# Designing a minibinder for a YheO-like protein

The target is a YheO-like protein from Propionibacteriaceae.

Target sequence: MDSEREQILATLQQIVDPVCDTLIGDSEVVLHDLAALPNSIIAIAGNLTGRKVGGRATEQLLELHAAGRLTTRSAYRSVLPDGRRIRSSTMLISDSSGDDVAALCINVDVSAWNELHAMSALVLGEAEYAAPTATSQSDASPVTKEAGELTDIDQLAELILAEVIDHADAPVALMQKQHKVAVVAELKARGFFGLREAAERAAQALQVSRFSVYNYLRELEEGQGDTASGPVS

Starting binder: NSERERIRRALLRRYRRVLRRLKRMLAALRRQMERVKKQGDSQSAKILLALFKMFERYLKRQIRAVERKIRKLEAAQ

The predicted pose of the binder on its target:
Amino acid sequence: MDSEREQILATLQQIVDPVCDTLIGDSEVVLHDLAALPNSIIAIAGNLTGRKVGGRATEQLLELHAAGRLTTRSAYRSVLPDGRRIRSSTMLISDSSGDDVAALCINVDVSAWNELHAMSALVLGEAEYAAPTATSQSDASPVTKEAGELTDIDQLAELILAEVIDHADAPVALMQKQHKVAVVAELKARGFFGLREAAERAAQALQVSRFSVYNYLRELEEGQGDTASGPVS
Amino acid sequence: NSERERIRRALLRRYRRVLRRLKRMLAALRRQMERVKKQGDSQSAKILLALFKMFERYLKRQIRAVERKIRKLEAAQ
């Protein structure tokens, strides 16, 4: 028991610094020993939050773990205490018995990475990499526990966009057409295109023209698996 | 134009630095995977190898994406 657990933690401790060194932009990699909650940090690299070994897990991590809802999640949006928007990943590691051992958290300020891609798009003449992404820190903050009472259609649109894009396979700056078509398909399935100015919002978030969004929607209609669904035969 | 060419070269230097870092991490990860394999087939070793393979796949994906950017920037000369 302690031997397997100790081996897992020791190995994960050794990868914290190398993983952090490969990340583009200001980053932080945190290893939590879940048996030591709430003061669970046993290794940390980087300095986004000022946390140190022996430090406390975030209230979000503590609440998810206590509720049995802590799970592996990649590249989701989160907000630093100073308001910077970042990309976060959490990997839940269990032993061979299924008992939770560790959480490995990766936090990256992607603004430098996004600027690098925007500059390369300009040099390459690729308008799809231009970054008109509407990033507002209010998108992440005001609807956390009040999500059931949305005060503005714009907030609903931004929430749906953020959730769909957060679960996409690639960051928007790296998306190819097929990725953007898949995002549009998911947005359509959620009723997003019934919202005010939906095509414009999707175009801005995917860094394409509104015309491209309409083309993607037309392609999805033409490519539906039931193209032979007509009653004739 | 000479300003576009300066920016292109600066971008290439930065992407190449990122690529070298990613390749070093991949090599280090593979050495750790080999060490775990030599310790046998315990259940903890299997769990660690699965996690390392997930991260290996992530690193390879990032390396390919950066290599594509480098090739595009080299061709835009």
């Amino acid at each position: 028991m302690d031997s397997e657990r100790e081996q897992i933690l020791a190995t994960l401790q050794q990868i914290v610094d190398p993983v952090c060194d490969t990340l583009i932009g200001d980053s932080e990699v945190v290893l939590h020993d879940l048996a030591a909650l709430p003061n669970s940090i046993i290794a940390i690299a980087g300095n986004l939050t000022g946390r140190k070994v022996g430090g406390r897990a975030t209230e979000q991590l503590l609440e998810l773990h206590a509720a049995g809802r802590l799970t592996t999640r990649s590249a989701y949006r989160s907000v630093l205490p100073d308001g910077r928007r970042i990309r976060s990943s959490t990997m839940l590691i269990s032993d061979s018995s299924g008992d939770d051992v560790a959480a490995l958290c990766i936090n990256v300020d992607v603004s430098a990475w996004n600027e690098l891609h925007a500059m390369s798009a300009l040099v390459l003449g690729e308008a799809e990499y231009a970054a008109p992404t509407a990033t507002s820190q209010s998108d992440a903050s005001p609807v956390t526990k009040e999500a059931g009472e949305l005060t503005d259609i714009d907030q609903l649109a931004e929430l749906i966009l953020a959730e769909v894009i957060d679960h996409a396979d690639a960051p928007v700056a790296l998306m190819q057409k097929q990725h953007k078509v898949a995002v549009v398909a998911e947005l359509k399935a959620r009723g997003f295109f019934g919202l005010r100015e939906a095509a414009e919002r999707a175009a801005q978030a995917l860094q394409v023209s509104r015309f491209s969004v309409y083309n993607y929607l037309r392609e999805l209609e033409e490519g539906q698996g039931d193209t032979a669904s007509g009653p004739v035969s | 134009n000479s300003e576009r060419e300066r920016i292109r070269r600066a971008l290439l230097r930065r992407y190449r630095r990122v690529l070298r870092r990613l390749k070093r991490m991949l090599a280090a990860l593979r050495r750790q995977m080999e060490r775990v394999k030599k310790q046998g087939d315990s259940q903890s070793a299997k769990i660690l190898l699965a996690l390392f393979k997930m991260f290996e796949r992530y690193l390879k994906r990032q390396i390919r994406a950066v290599e594509r950017k480098i090739r595009k920037l080299e061709a835009a000369q």

All structures and outcomes here are computed predictions rather than measurements.

## Trial 1

Q: Does Y15->F/S44->I/L51->V reduce the binder's predicted affinity for the target?

A: No, it raises it, and this variant becomes the parent, the design that subsequent changes build on. Binder S44 only grazes target Q7, whereas I44 rests against Q7, I8 and T11. Binder V51 settles onto target M91 and L104. Binder F15 keeps target L116 but gives up W113 and the tyrosine's hydrogen bond to H117. Added hydrophobic contact may outweigh that loss, though no single change can be credited.

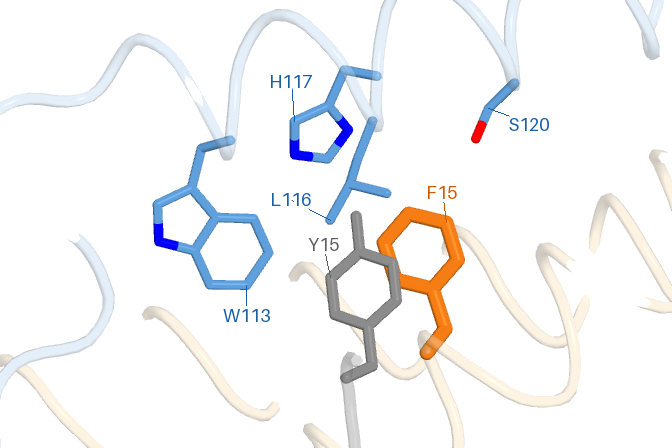
Y15->F, with the old side chain in gray, the new one in orange, and target W113, L116, H117 and S120 in blue. Here and below, any dashes link polar atoms that lie close in one sampled model; some don't hold up in repeat predictions, and the text doesn't count them.

## Trial 2

Q: Does M25->S improve modelled binding, or is it a liability?

A: It improves it greatly and is kept. Both side chains touch target T22 from the binder's first helix, but the second helix gains contacts: F52 with target V19, and L59 with target T22. The smaller serine plausibly lets the binder sit closer.

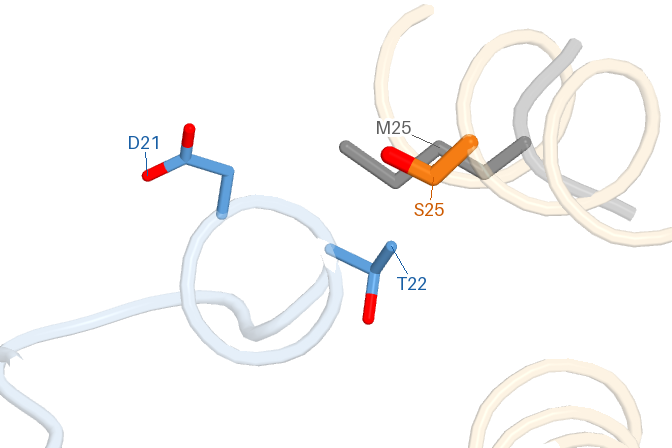
M25->S beside target D21 and T22.

## Trial 3

Q: Is the L11->N/R21->V/F52->I variant expected to bind worse?

A: Yes, far worse, so the parent stays. Binder L11 lies against target M119, S120 and V123, while polar N11 keeps only M119, hydrogen bonding to its backbone. Binder V21 still meets target I24 but cannot make arginine's hydrogen bonds to the backbone of D21 and L23. Binder I52 loses hold of target I15 and V19, and the pose shifts. Any of these losses could contribute.

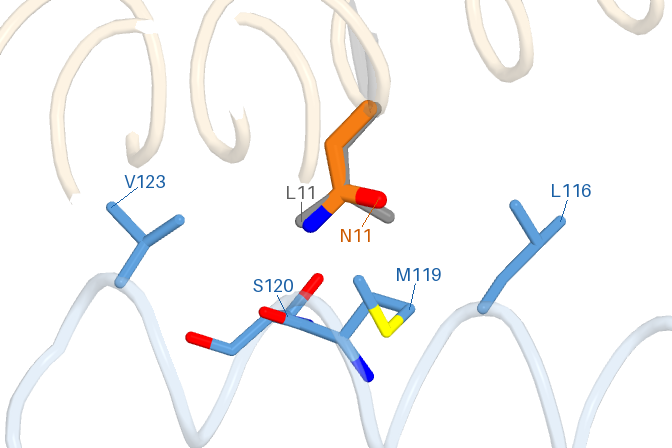
L11->N near target L116, M119, S120 and V123, with the old binder overlaid on the new pose.

## Trial 4

Q: Judge the I7->D/Q43->K variant: does predicted binding drop?

A: Yes, it drops sharply, and both changes are discarded. Binder D7 puts a charge where isoleucine met hydrophobic target V123, and that contact fades. Binder K43 still touches target S96 but loses D95 and glutamine's hydrogen bond to the S94 backbone. The binder also shifts, and either change could be responsible.

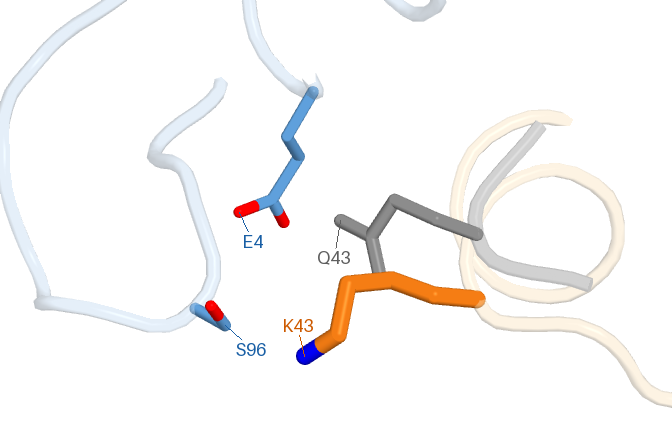
Q43->K near target E4 and S96, with the old binder overlaid on the new pose.

## Trial 5

Q: Is the I44->T/K72->Q variant predicted to bind worse than the parent?

A: Yes, much worse, and it is set aside. Smaller, more polar T44 retains target T11 but loses Q7 and I8. At the other end of the binder's second helix, neutral Q72 forfeits lysine's salt bridge with target E126 and only brushes L124. Loosening both ends of this helix may explain the large decline.

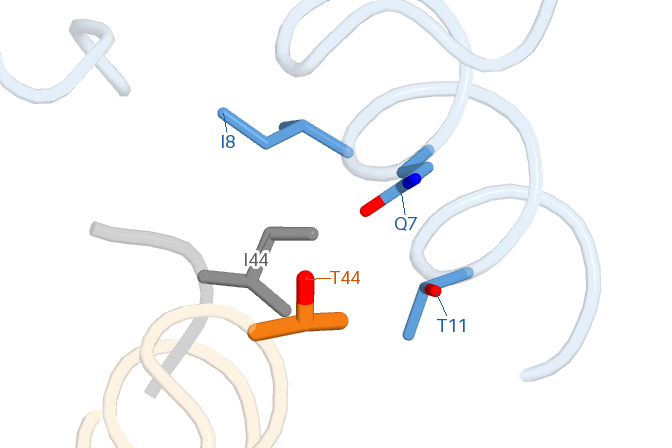
I44->T beside target Q7, I8 and T11.

## Trial 6

Q: Does Q32->H reduce computed affinity?

A: Yes, it reduces it, so glutamine stays. Binder Q32, in the first helix, has no stable target contact, and histidine merely skims target P18. Elsewhere, binder S25 gains a hydrogen bond to the target backbone, while binder R21 and Q43 lose theirs to L23 and S94. The ring may disturb the fit indirectly.

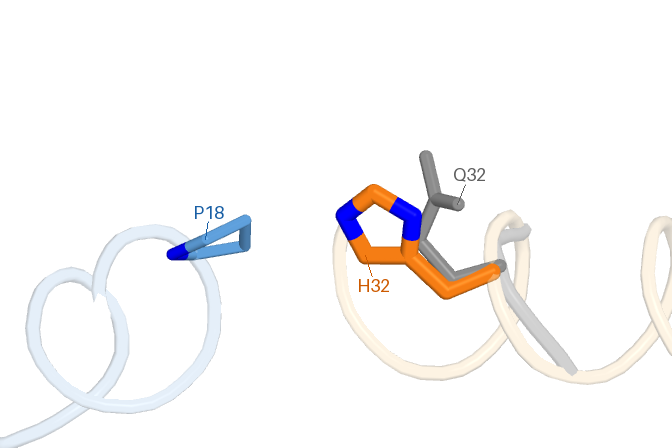
Q32->H near target P18, with the old binder overlaid on the new pose.

## Trial 7

Q: Does V18->L/R21->K/K69->E improve predicted binding, or is it a liability?

A: Neither; it's about neutral, and the parent stands. Binder L18 reaches target I24 and W113, and binder E69 keeps target H117 while hydrogen bonding to S120. Binder K21, however, loses arginine's hold on the target's D21, L23 and I24. Gains and losses may cancel.

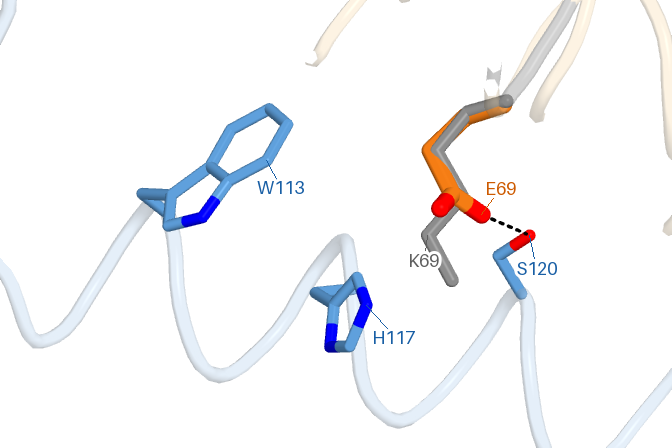
K69->E near target W113, H117 and S120, with the old binder overlaid on the new pose.

## Trial 8

Q: Is the F55->N variant expected to bind the target worse?

A: Yes, worse, so it is dropped. Midway along the binder's second helix, F55 covers a hydrophobic patch formed by target V19, L23 and I106. Asparagine trades that for a hydrogen bond to target T22. A polar amide seems a poor match for these greasy surroundings.

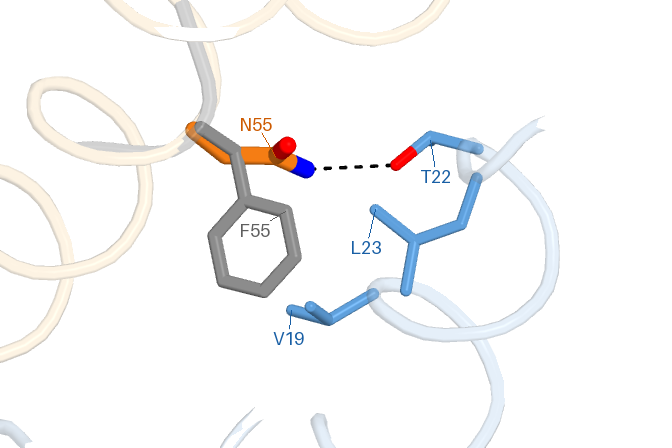
F55->N near target V19, T22 and L23, with the old binder overlaid on the new pose.

## Trial 9

Q: Judge Q43->H/V51->I/F52->W: does modelled binding drop?

A: Yes, it drops, and the parent is unchanged. Binder H43 adds hydrogen bonds to the backbone of target D95 and S96, while binder I51 and W52 keep their predecessors' partners, including target I15. Binder L59 loses target T22. Enlarging neighbouring side chains together might crowd the interface, but the contacts don't clearly explain the result.

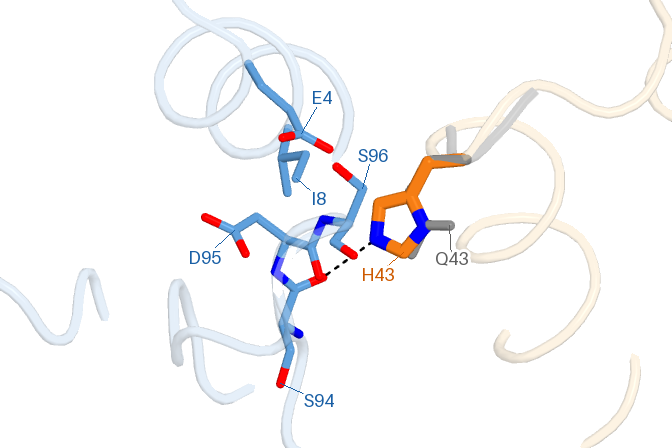
Q43->H near target S94, D95 and S96, with the old binder overlaid on the new pose.

## Trial 10

Q: Is L29->V/Q43->H/K69->R predicted to be worse at binding than the parent?

A: No, it is better, and all three changes carry forward. Binder V29 meets target T22, where leucine had no lasting contact. Binder H43 again hydrogen bonds to the backbone of target S94, D95 and S96. Binder R69 keeps target H117, and its long, charged side chain adds a hydrogen bond to S120 and a salt bridge with E126. Each is a plausible contributor.

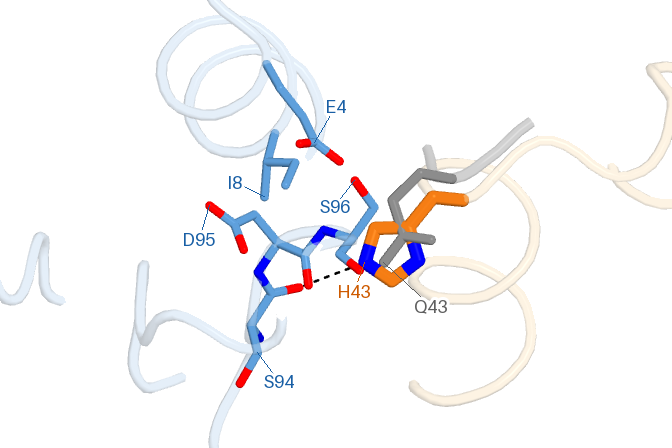
Q43->H among target E4, I8, S94, D95 and S96.

## Trial 11

Q: Does V36->T/A50->S reduce predicted affinity?

A: No, it leaves it about as is, and neither change is kept. Binder position 36 has no consistent target partner either way, and position 50 only grazes target M91. These peripheral sites appear to tolerate a hydroxyl group.

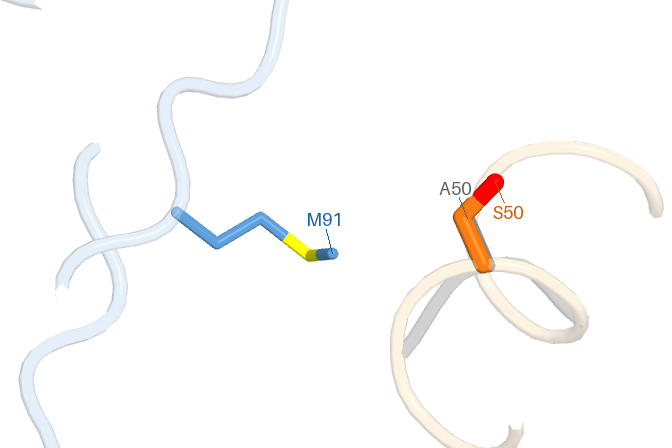
A50->S beside target M91.

## Trial 12

Q: Does I7->M improve computed binding, or is it a liability?

A: Neither; it's roughly neutral, so isoleucine stays. Early in the binder's first helix, I7 touches target V123 and L156, while methionine keeps only L156. Either hydrophobic side chain seems adequate here.

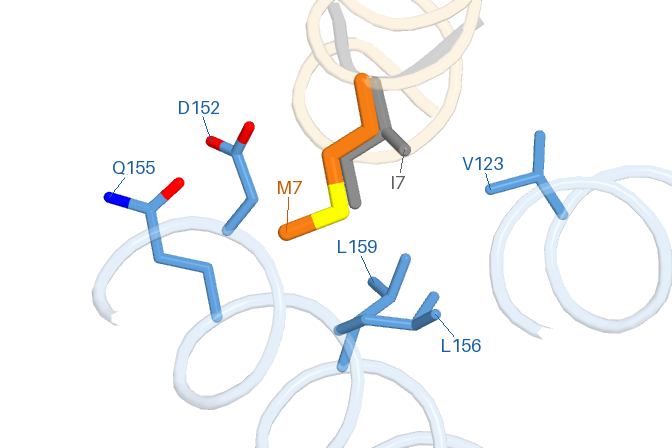
I7->M among target V123, D152, Q155, L156 and L159.

## Trial 13

Q: Is the F52->W/F55->V variant expected to bind worse?

A: No, better, and it becomes the parent. Binder W52 lies against target P18 and V19, where phenylalanine met I15 and V19. Binder V55 stays nonpolar but only skims the patch that F55 covered. Binder F15 and Q62 also pick up target H117 and W113, respectively. Since W52 was part of a losing variant with F55 present, valine may make room for it, although that earlier variant differed elsewhere too.

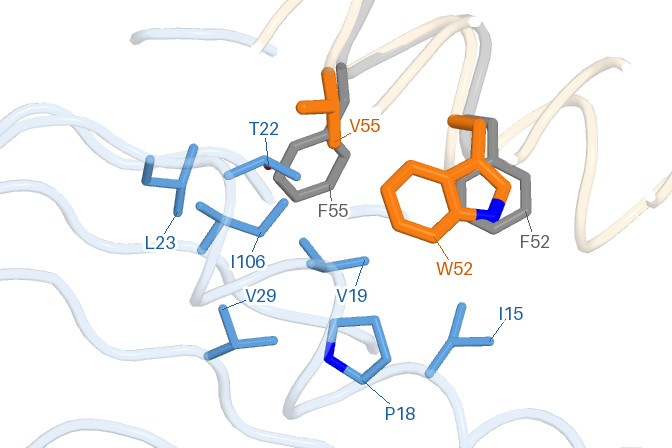
F52->W/F55->V near target I15, P18, V19, T22, L23 and I106.

## Trial 14

Q: Judge N1->S/I7->M: does predicted binding drop?

A: No, it holds about steady, and the parent is retained. Binder S1 loses a faint contact with target L159, which binder R4 also leaves. Binder M7 keeps target L156 and exchanges Q155 for D152. This end of the binder seems to accept modest rearrangement.

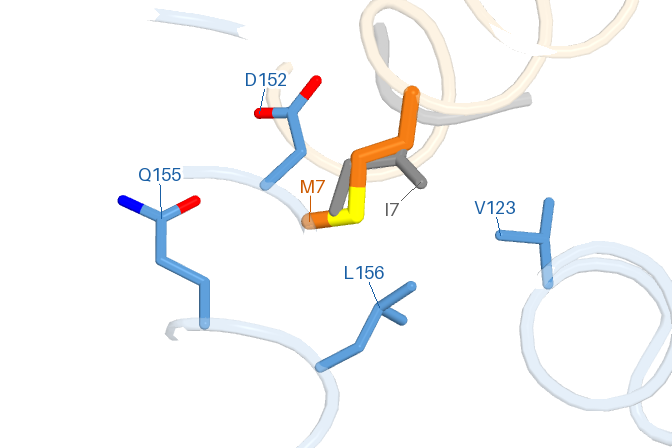
I7->M beside target V123, D152, Q155 and L156.

## Trial 15

Q: Is L48->V/Q62->M modelled to bind worse than the parent?

A: No, it is roughly equivalent, and is not adopted. Shorter V48 draws back from target T11 and I15, while binder M62 rests on target W113 as glutamine did. Small gains elsewhere, such as binder W52 reaching target T22, may compensate.

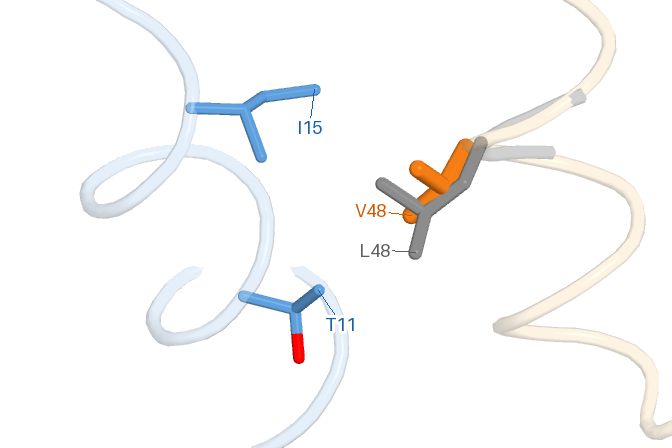
L48->V beside target T11 and I15.

## What the target wants

The best design comes from trial 13 and is predicted to bind far better than the start. It carries Y15->F/M25->S/L29->V/Q43->H/S44->I/L51->V/F52->W/F55->V/K69->R.

Final binder: NSERERIRRALLRRFRRVLRRLKRSLAAVRRQMERVKKQGDSHIAKILLAVWKMVERYLKRQIRAVERRIRKLEAAQ

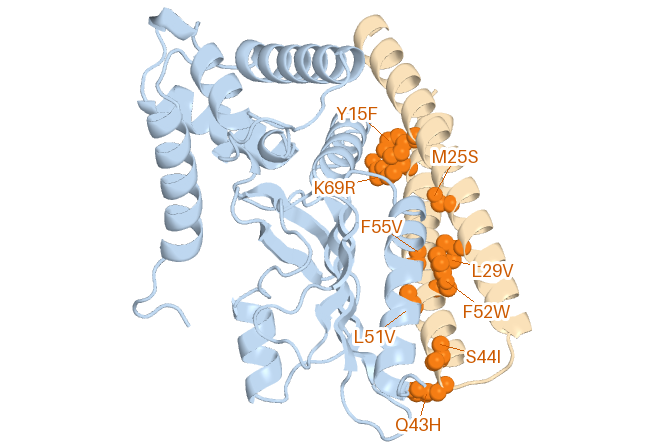
The final complex, with the target pale blue, the binder pale orange, and side chains that differ from the start as orange spheres.

The predictions favor hydrophobic coverage of two target regions. Binder L11 and F15 cover the target helix running through L116 to V123. Binder I44, V51 and W52 cover target T11, I15, P18 and V19, along with the strand residues M91 and L104. Tryptophan at binder position 52 does well paired with a small nonpolar residue at 55. The clearest single lesson is binder position 25, where small serine is strongly preferred to methionine opposite target T22.

Around this core, the predictions favor polar anchors: binder H43 hydrogen bonding to the backbone of target S94 to S96, and positively charged binder R69 and K72 facing target E126.

They disfavor histidine at binder position 32 and asparagine at 55. Polar replacements at 7, 11 and 44, and removing the charge at 72, also look risky, though that evidence comes only from combined changes.